# A helical minibinder on the Rieske domain of YhfW

The starting design is a 78-residue minibinder that rests helices 1 and 3 against the Rieske domain of YhfW, a putative 2Fe-2S iron-sulfur protein from Bacillus subtilis. All structures and outcomes here come from computation, not from an assay.

Target: KPDVQFEDISPGEGKAVTINGRRAGAFRDETGCLHLVDTTCTHLGCEVEWNDSEHTWDCPCHGSRFKPSGEVVEGPAIKPLKQIDLD

Starting design: SLARRPREARRRAAIENTKRLLRRILEGDPDAFIERLGGEKALEDLESLLAYFGDVDDPELKRLRRRIRRVVRRRRAQ

This is the structural model for those sequences.
């Protein structure tokens, strides 16, 4: 019942979560679809944080930023955040 | 625009964090750092970091970048 743990995430909202003991980020888009990403920055491995004003996952270490679905917006990271599939 | 202040503060912190990281690598054992982080991946991560901060006018960062670039070049020649 993975979807139950994300029912409190509203459209346009991103939030740090834990999935099977691993750190992750959840974002619900305006169509209601849920996007789950590993919040480990693809540059040197810091945990990214949700930026509610810009709707990005921001790495506090070296300035990388990612779209809600994980695509790189600003480096030094060059690869997207890993996608998480719930079965 | 003044609405950019939080972004500028984050960039300044990223510059200071980068200097701290590069100092730690150079003061310790750069070869051990690179091996611990996967060899090729570590080199790629350092290269992208150096490129991302390539135009920062900070004398210490410029010196650190030169030293780390030399390490990366040496490792890639091996």
């Amino acid at each position: 019942k993975p979807d139950v743990q994300f029912e409190d995430i509203s459209p346009g909202e991103g939030k740090a979560v834990t999935i099977n003991g691993r750190r992750a980020g959840a974002f619900r888009d305006e169509t209601g679809c849920l996007h789950l990403v590993d919040t480990t920055c693809t540059h040197l491995g810091c945990e990214v944080e949700w930026n509610d004003s810009e709707h990005t996952w921001d790495c506090p270490c070296h300035g990388s930023r990612f779209k809600p679905s994980g695509e790189v917006v600003e480096g030094p990271a060059i690869k997207p955040l890993k996608q998480i599939d719930l079965d | 625009s003044l609405a950019r202040r939080p972004r500028e503060a984050r960039r300044r912190a990223a510059i200071e964090n980068t200097k701290r990281l590069l100092r730690r690598i150079l003061e310790g054992d750069p070869d051990a750092f690179i091996e611990r982080l996967g060899g090729e991946k570590a080199l790629e991560d350092l290269e992208s970091l150096l490129a991302y901060f390539g135009d920062v006018d900070d004398p210490e960062l410029k010196r650190l970048r030169r030293r780390i670039r030399r390490v990366v070049r040496r490792r890639r020649a091996q």

On helix 1, Arg7 forms a salt bridge with the target's Glu54, and Arg10 with its Glu54 and Asp58. Ala14 lies against the target's His62, while Asn17 hydrogen-bonds to the backbone of its Pro60 and Cys61. Helix 3 lays Lys41, Asp45, Ser48, Leu49 and Tyr52 across the target's loops around His43, His62 and Pro76.

Each variant is made from, and compared with, the best design so far.

## The histidine loops

What does Arg10→Gln + Asp45→Gln + Leu49→Glu do to the starting design?

Prediction: A large loss, with no reliable placement of the binder. Arg10 had bridged to the target's acids, Asp45 had lain along its His43 and Leu44, and Leu49 had nestled among its His43, His62 and Pro76. Burying a charge at position 49 could be costly, but the mutations cannot be judged separately.

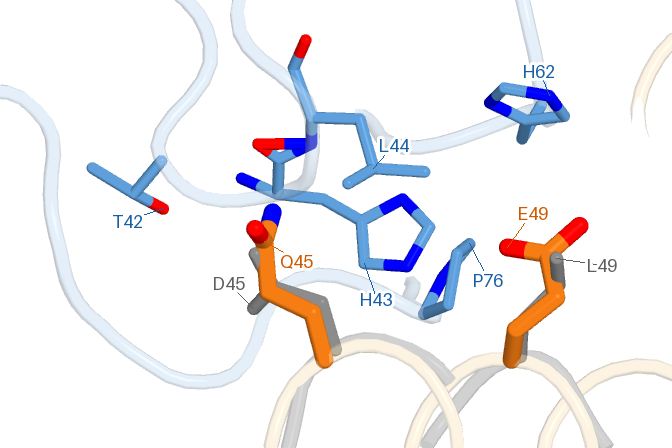
Asp45→Gln and Leu49→Glu, overlaid on the earlier pose near target His43, Leu44, His62 and Pro76, with old side chains gray, new ones orange and target residues blue. Each close-up shows one of several predicted models, with close polar atoms joined by dashes; the description keeps to bonds found in a majority of the models.

How does Leu49→Met fare alone?

Prediction: It is predicted to impair binding greatly, leaving the pose uncertain. Methionine is also hydrophobic, so the space among the target's rings seems to select for leucine's branched shape.

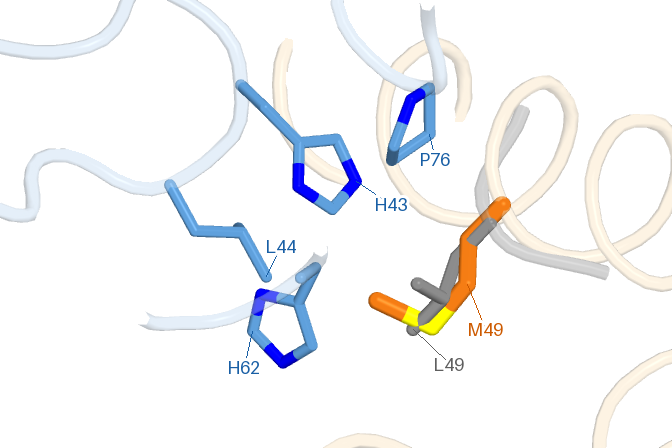
Leu49→Met beside target His43, Leu44, His62 and Pro76.

What follows from Leu37→Ala, on helix 2?

Prediction: A gain, and Ala37 is carried forward. Leucine only grazed the target's Leu44, and alanine makes no lasting contact, so the contacts do not explain the result.

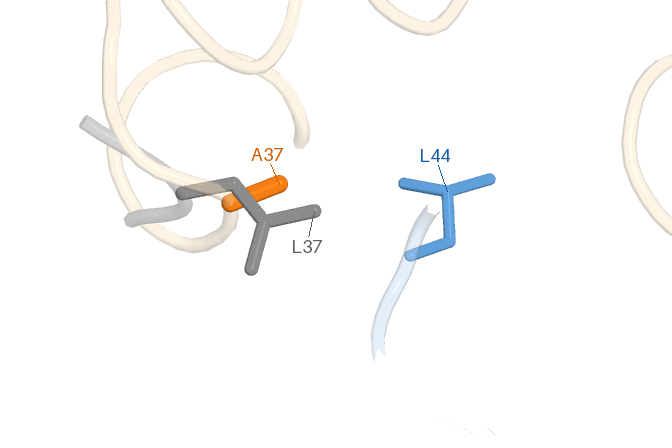
Leu37→Ala near target Leu44.

## Helix 1 and the surface around Asp58

What is the effect of Pro6→Tyr, early in helix 1?

Prediction: Essentially no change, so Pro6 stays. Proline had no stable contact, and tyrosine merely brushes the target's Asn51 and Asp58. A salt bridge from Arg7 to the target's Glu54 appears, without evident benefit.

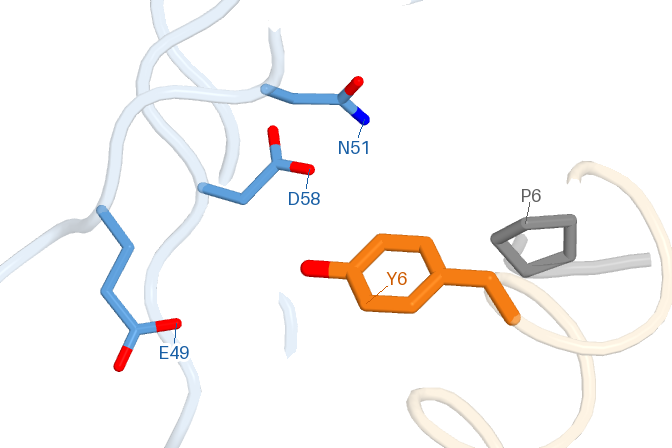
Pro6→Tyr near target Glu49, Asn51 and Asp58.

What happens with Ala3→Arg + Arg10→Phe + Arg69→Met?

Prediction: The set is predicted to improve binding, and all three mutations are kept. Arg10 had paired with the target's Glu54 and Asp58 but sat near its positively charged Arg65. Phe10 instead covers the target's Asp58, Cys59, Gly63 and Arg65, largely a strand surface. Position 3 and position 69, on helix 4, make no lasting contact before or after. Replacing repulsion with a broad ring contact is a plausible cause, though no variant isolates it.

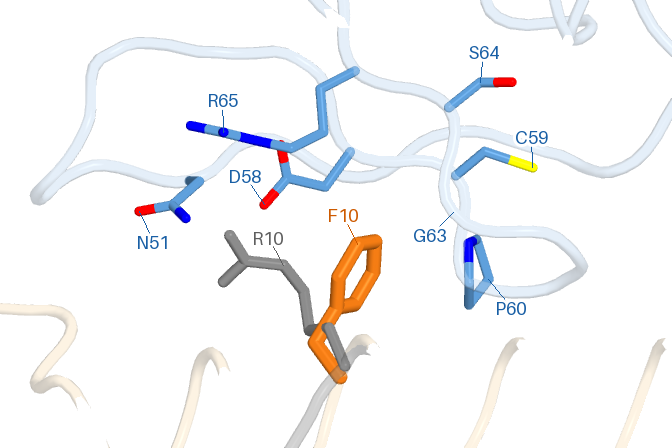
Arg10→Phe against target Asp58, Cys59, Gly63 and Arg65.

Where does Leu2→Tyr + Phe10→Gln + Tyr52→Met lead?

Prediction: To a large loss, with no dependable pose. Leu2, on helix 1, had rested on the target's Glu54. Gln10 lacks the ring that covered the strands, and Met52 lacks the one that lay over the target's Glu74, Gly75 and Pro76, along with the hydrogen bond to Glu74. Any of these changes may contribute.

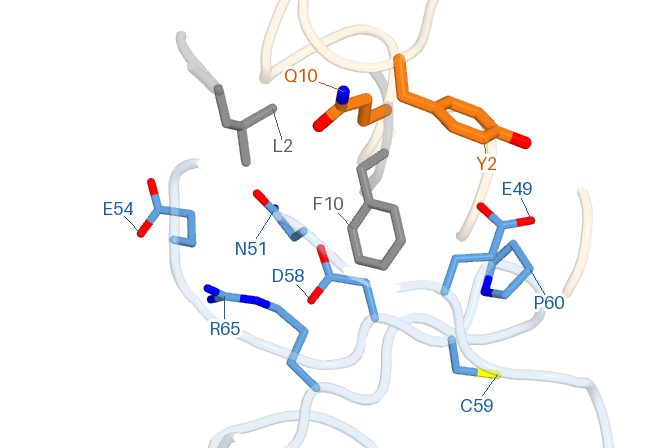
Phe10→Gln and Leu2→Tyr, overlaid on the earlier pose near target Glu54, Asp58, Cys59 and Arg65.

And Leu2→Glu + Phe10→Arg + Ala37→Arg?

Prediction: Binding is predicted to be greatly impaired. Glu2 loses leucine's contact with the target's Glu54, and Arg37 just reaches its Leu44. Arg10 recovers the salt bridges to the target's Glu54 and Asp58, but again sits near its Arg65. This fits a preference for phenylalanine without proving one.

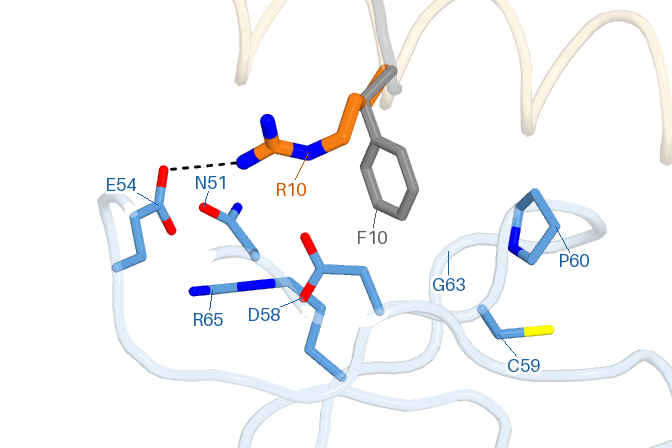
Phe10→Arg near target Glu54, Asp58 and Arg65.

## Helix 3 along the loops

What does Phe53→Tyr do at the end of helix 3?

Prediction: The design is about level, and Phe53 remains. Phenylalanine lightly touched the target's His62, whereas tyrosine hydrogen-bonds to that residue's backbone, and binder Leu21 also settles against it. The new bond may only repay the cost of removing water from its partners.

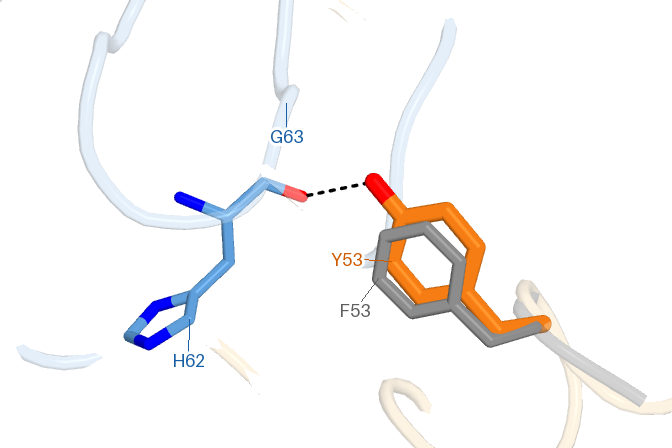
Phe53→Tyr beside target His62 and Gly63.

What comes of Lys41→Phe, earlier in that helix?

Prediction: A large loss. Lysine donated hydrogen bonds to the backbone of the target's Thr42 and His43, while phenylalanine has no side-chain donor and finds no stable contact. Binder Leu21 gains contact with the target's His62, which apparently cannot replace that polar anchor.

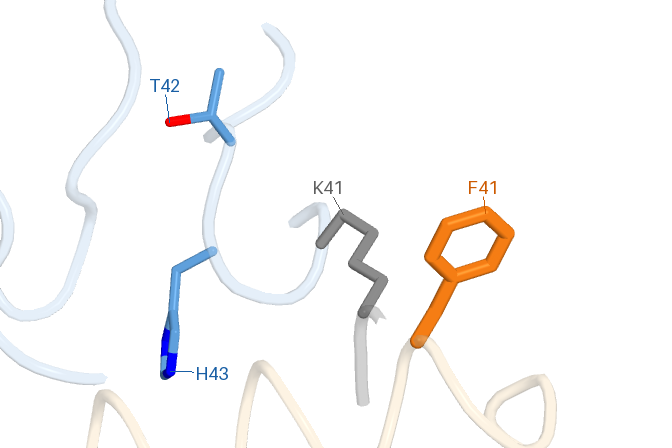
Lys41→Phe near target Thr42 and His43.

How does Phe53→Gln compare?

Prediction: It is predicted to impair binding severely, and the binder cannot be placed with confidence. Phenylalanine's faint contact with the target's His62 hardly explains this. Since tyrosine is tolerated, the ring may support the binder's own structure.

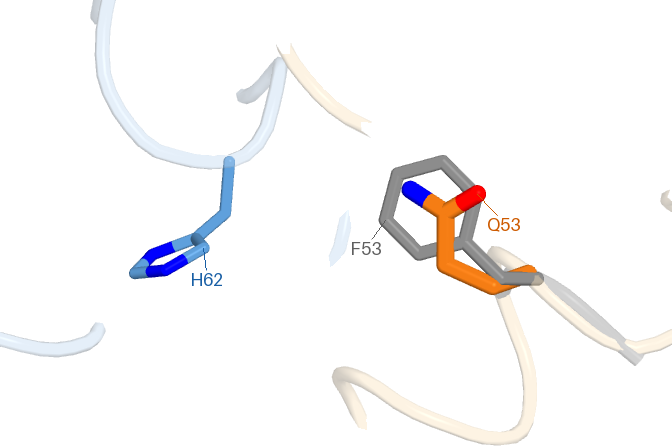
Phe53→Gln, overlaid on the earlier pose near target His62.

What about Ser48→Trp, midway along helix 3?

Prediction: The result is a large loss and an uncertain pose. Serine sat against the target's Pro76 and hydrogen-bonded to its backbone. Tryptophan is probably too bulky for so close an approach.

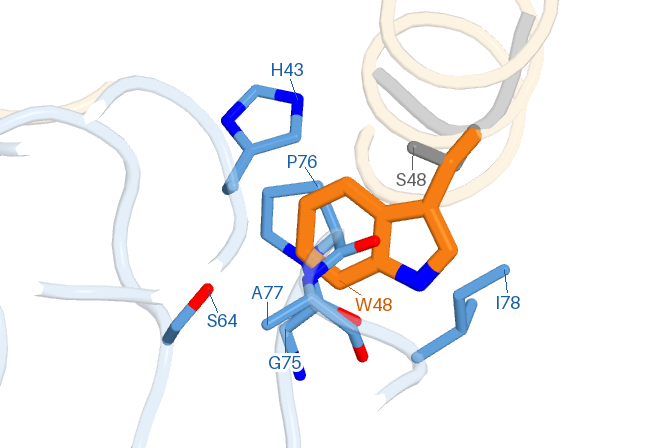
Ser48→Trp, overlaid on the earlier pose near target His43, Gly75, Pro76 and Ile78.

## The Glu54 edge and the Pro76 loop

What does Leu2→Ala do by itself?

Prediction: No appreciable change, and Leu2 is retained. Alanine gives up the contact with the target's Glu54, which therefore seems dispensable. The earlier losses involving position 2 probably have other causes.

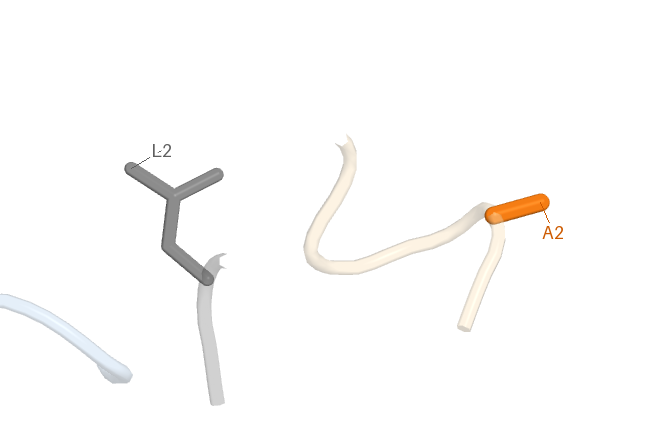
Leu2→Ala, with the earlier binder overlaid on the new pose and no target residue near enough to draw.

How does Leu49→Met fare in the present background?

Prediction: Again a large loss. Methionine keeps leucine's contacts with the target's His43 and His62 but loses Pro76. Leucine's branch seems to reach both the histidines and the proline in a way an unbranched chain does not.

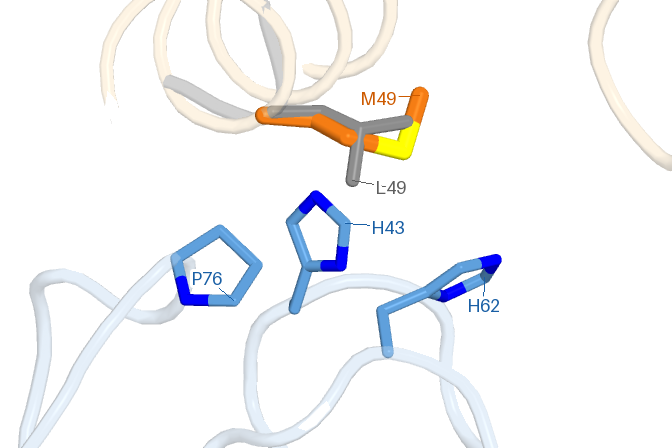
Leu49→Met among target His43, His62 and Pro76.

What is the outcome of Ser48→Asn?

Prediction: It is predicted to impair binding, though less than tryptophan does. Asparagine still touches the target's Pro76 but loses the hydrogen bond to its backbone. Both substitutions suggest that the donor here must be short.

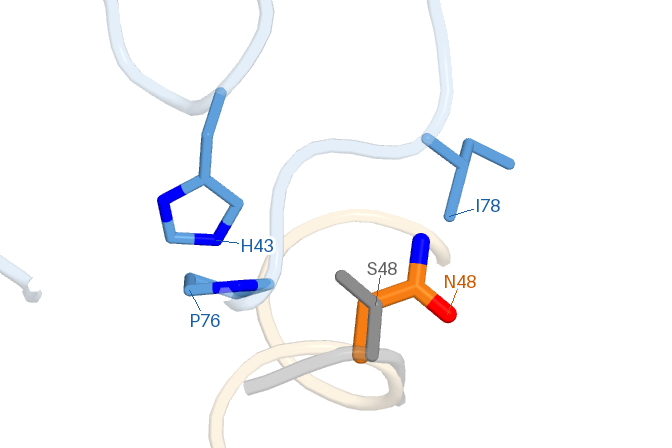
Ser48→Asn beside target His43, Pro76 and Ile78.

## The acidic patch and the histidines

What does Pro6→Tyr do now that Arg3, Phe10 and Met69 are present?

Prediction: A gain, and Tyr6 joins the best design so far. Where proline made no lasting contact, tyrosine hydrogen-bonds to the target's Asp58. Binder Arg3 also gains hydrogen bonding to the target's Ser53 and leans on its Glu54. The same mutation was neutral earlier, perhaps because Arg10 then occupied the target's Asp58 and Arg3 was absent.

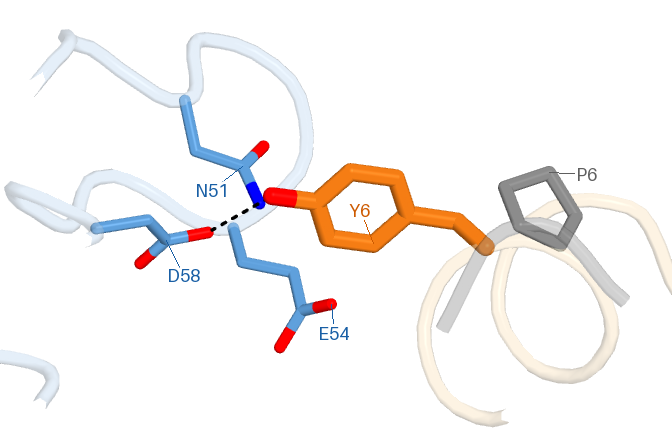
Pro6→Tyr near target Asn51, Glu54 and Asp58.

What results from Arg7→Ile + Leu21→Phe + Phe53→Trp?

Prediction: Together they give a large loss. Arg7 had bridged to the target's Glu54 and Glu74 while lying against its Arg65, which Ile7 only skims. Phe21, on helix 1, firms up leucine's light contact with the target's Leu44 and His62, and Trp53 hydrogen-bonds to the backbone of that histidine. Arg3 trades a hydrogen bond to the target's Ser53 for a salt bridge to its Glu54, and Lys41 loses its bond to the target's Thr42. The lost polar links may outweigh the additions, but no single mutation can be blamed.

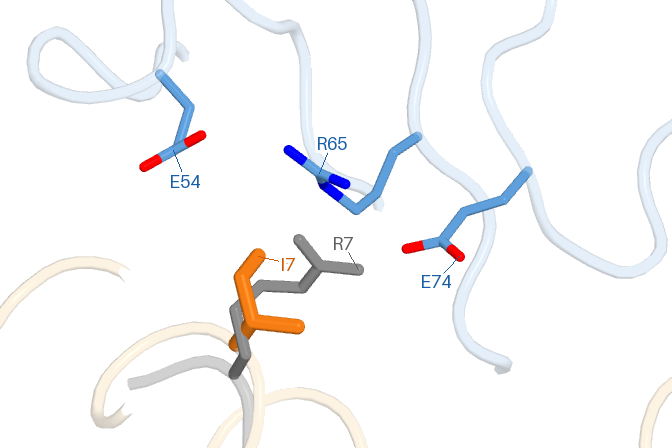
Arg7→Ile near target Glu54, Arg65 and Glu74.

How does Leu49→His fare?

Prediction: Binding is predicted to be greatly impaired, with no trustworthy pose. A flat, polar ring seems a poor substitute for leucine among the target's His43, His62 and Pro76.

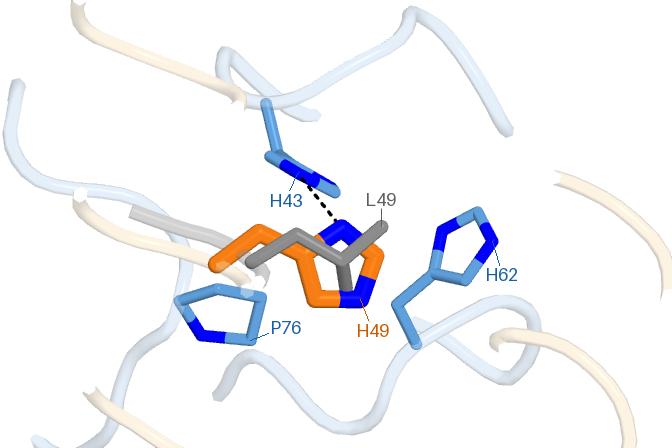
Leu49→His, overlaid on the earlier pose near target His43, His62 and Pro76.

## What the target wants

The best design overall carries Ala3→Arg + Pro6→Tyr + Arg10→Phe + Leu37→Ala + Arg69→Met. It shows a large predicted gain over the start, and its interface is modelled with confidence.

Final design: SLRRRYREAFRRAAIENTKRLLRRILEGDPDAFIERAGGEKALEDLESLLAYFGDVDDPELKRLRRRIMRVVRRRRAQ

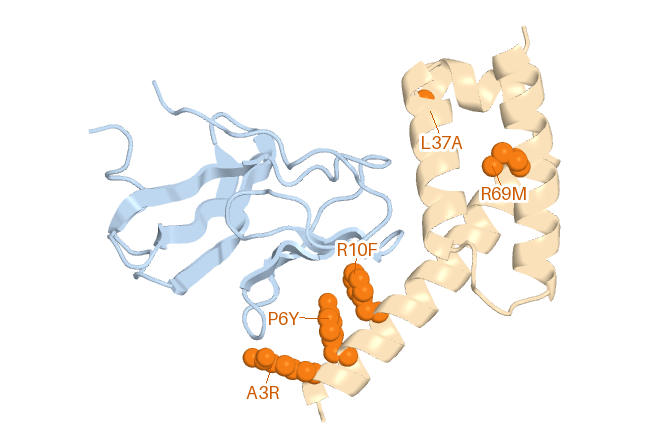
The final complex, with the target pale blue, the binder pale orange and side chains that differ from the start as orange spheres.

On helix 3, the predictions favor a branched hydrophobe, Leu49, between the target's histidines and Pro76, with small Ser48 and long Lys41 donating hydrogen bonds to the target's loop backbones. Position 53 accepts phenylalanine or tyrosine. Asp45 and Tyr52 also line the interface, but are changed only in combinations.

On helix 1, the favored design places aromatic Phe10 over the target's strands, with Tyr6 bonding to the target's Asp58, Arg3 to its Ser53, and Arg7 to its Glu54 and Glu74. Of these, only Tyr6 is tested alone, and its benefit depends on the background. Ala14 and Asn17 keep their contacts untested, while alanine is preferred to leucine at position 37 on helix 2.

The predictions argue against replacing Leu49, enlarging Ser48, removing the donor at position 41 or swapping the ring at position 53 for glutamine. An extra hydrogen bond or salt bridge does not by itself assure a predicted gain.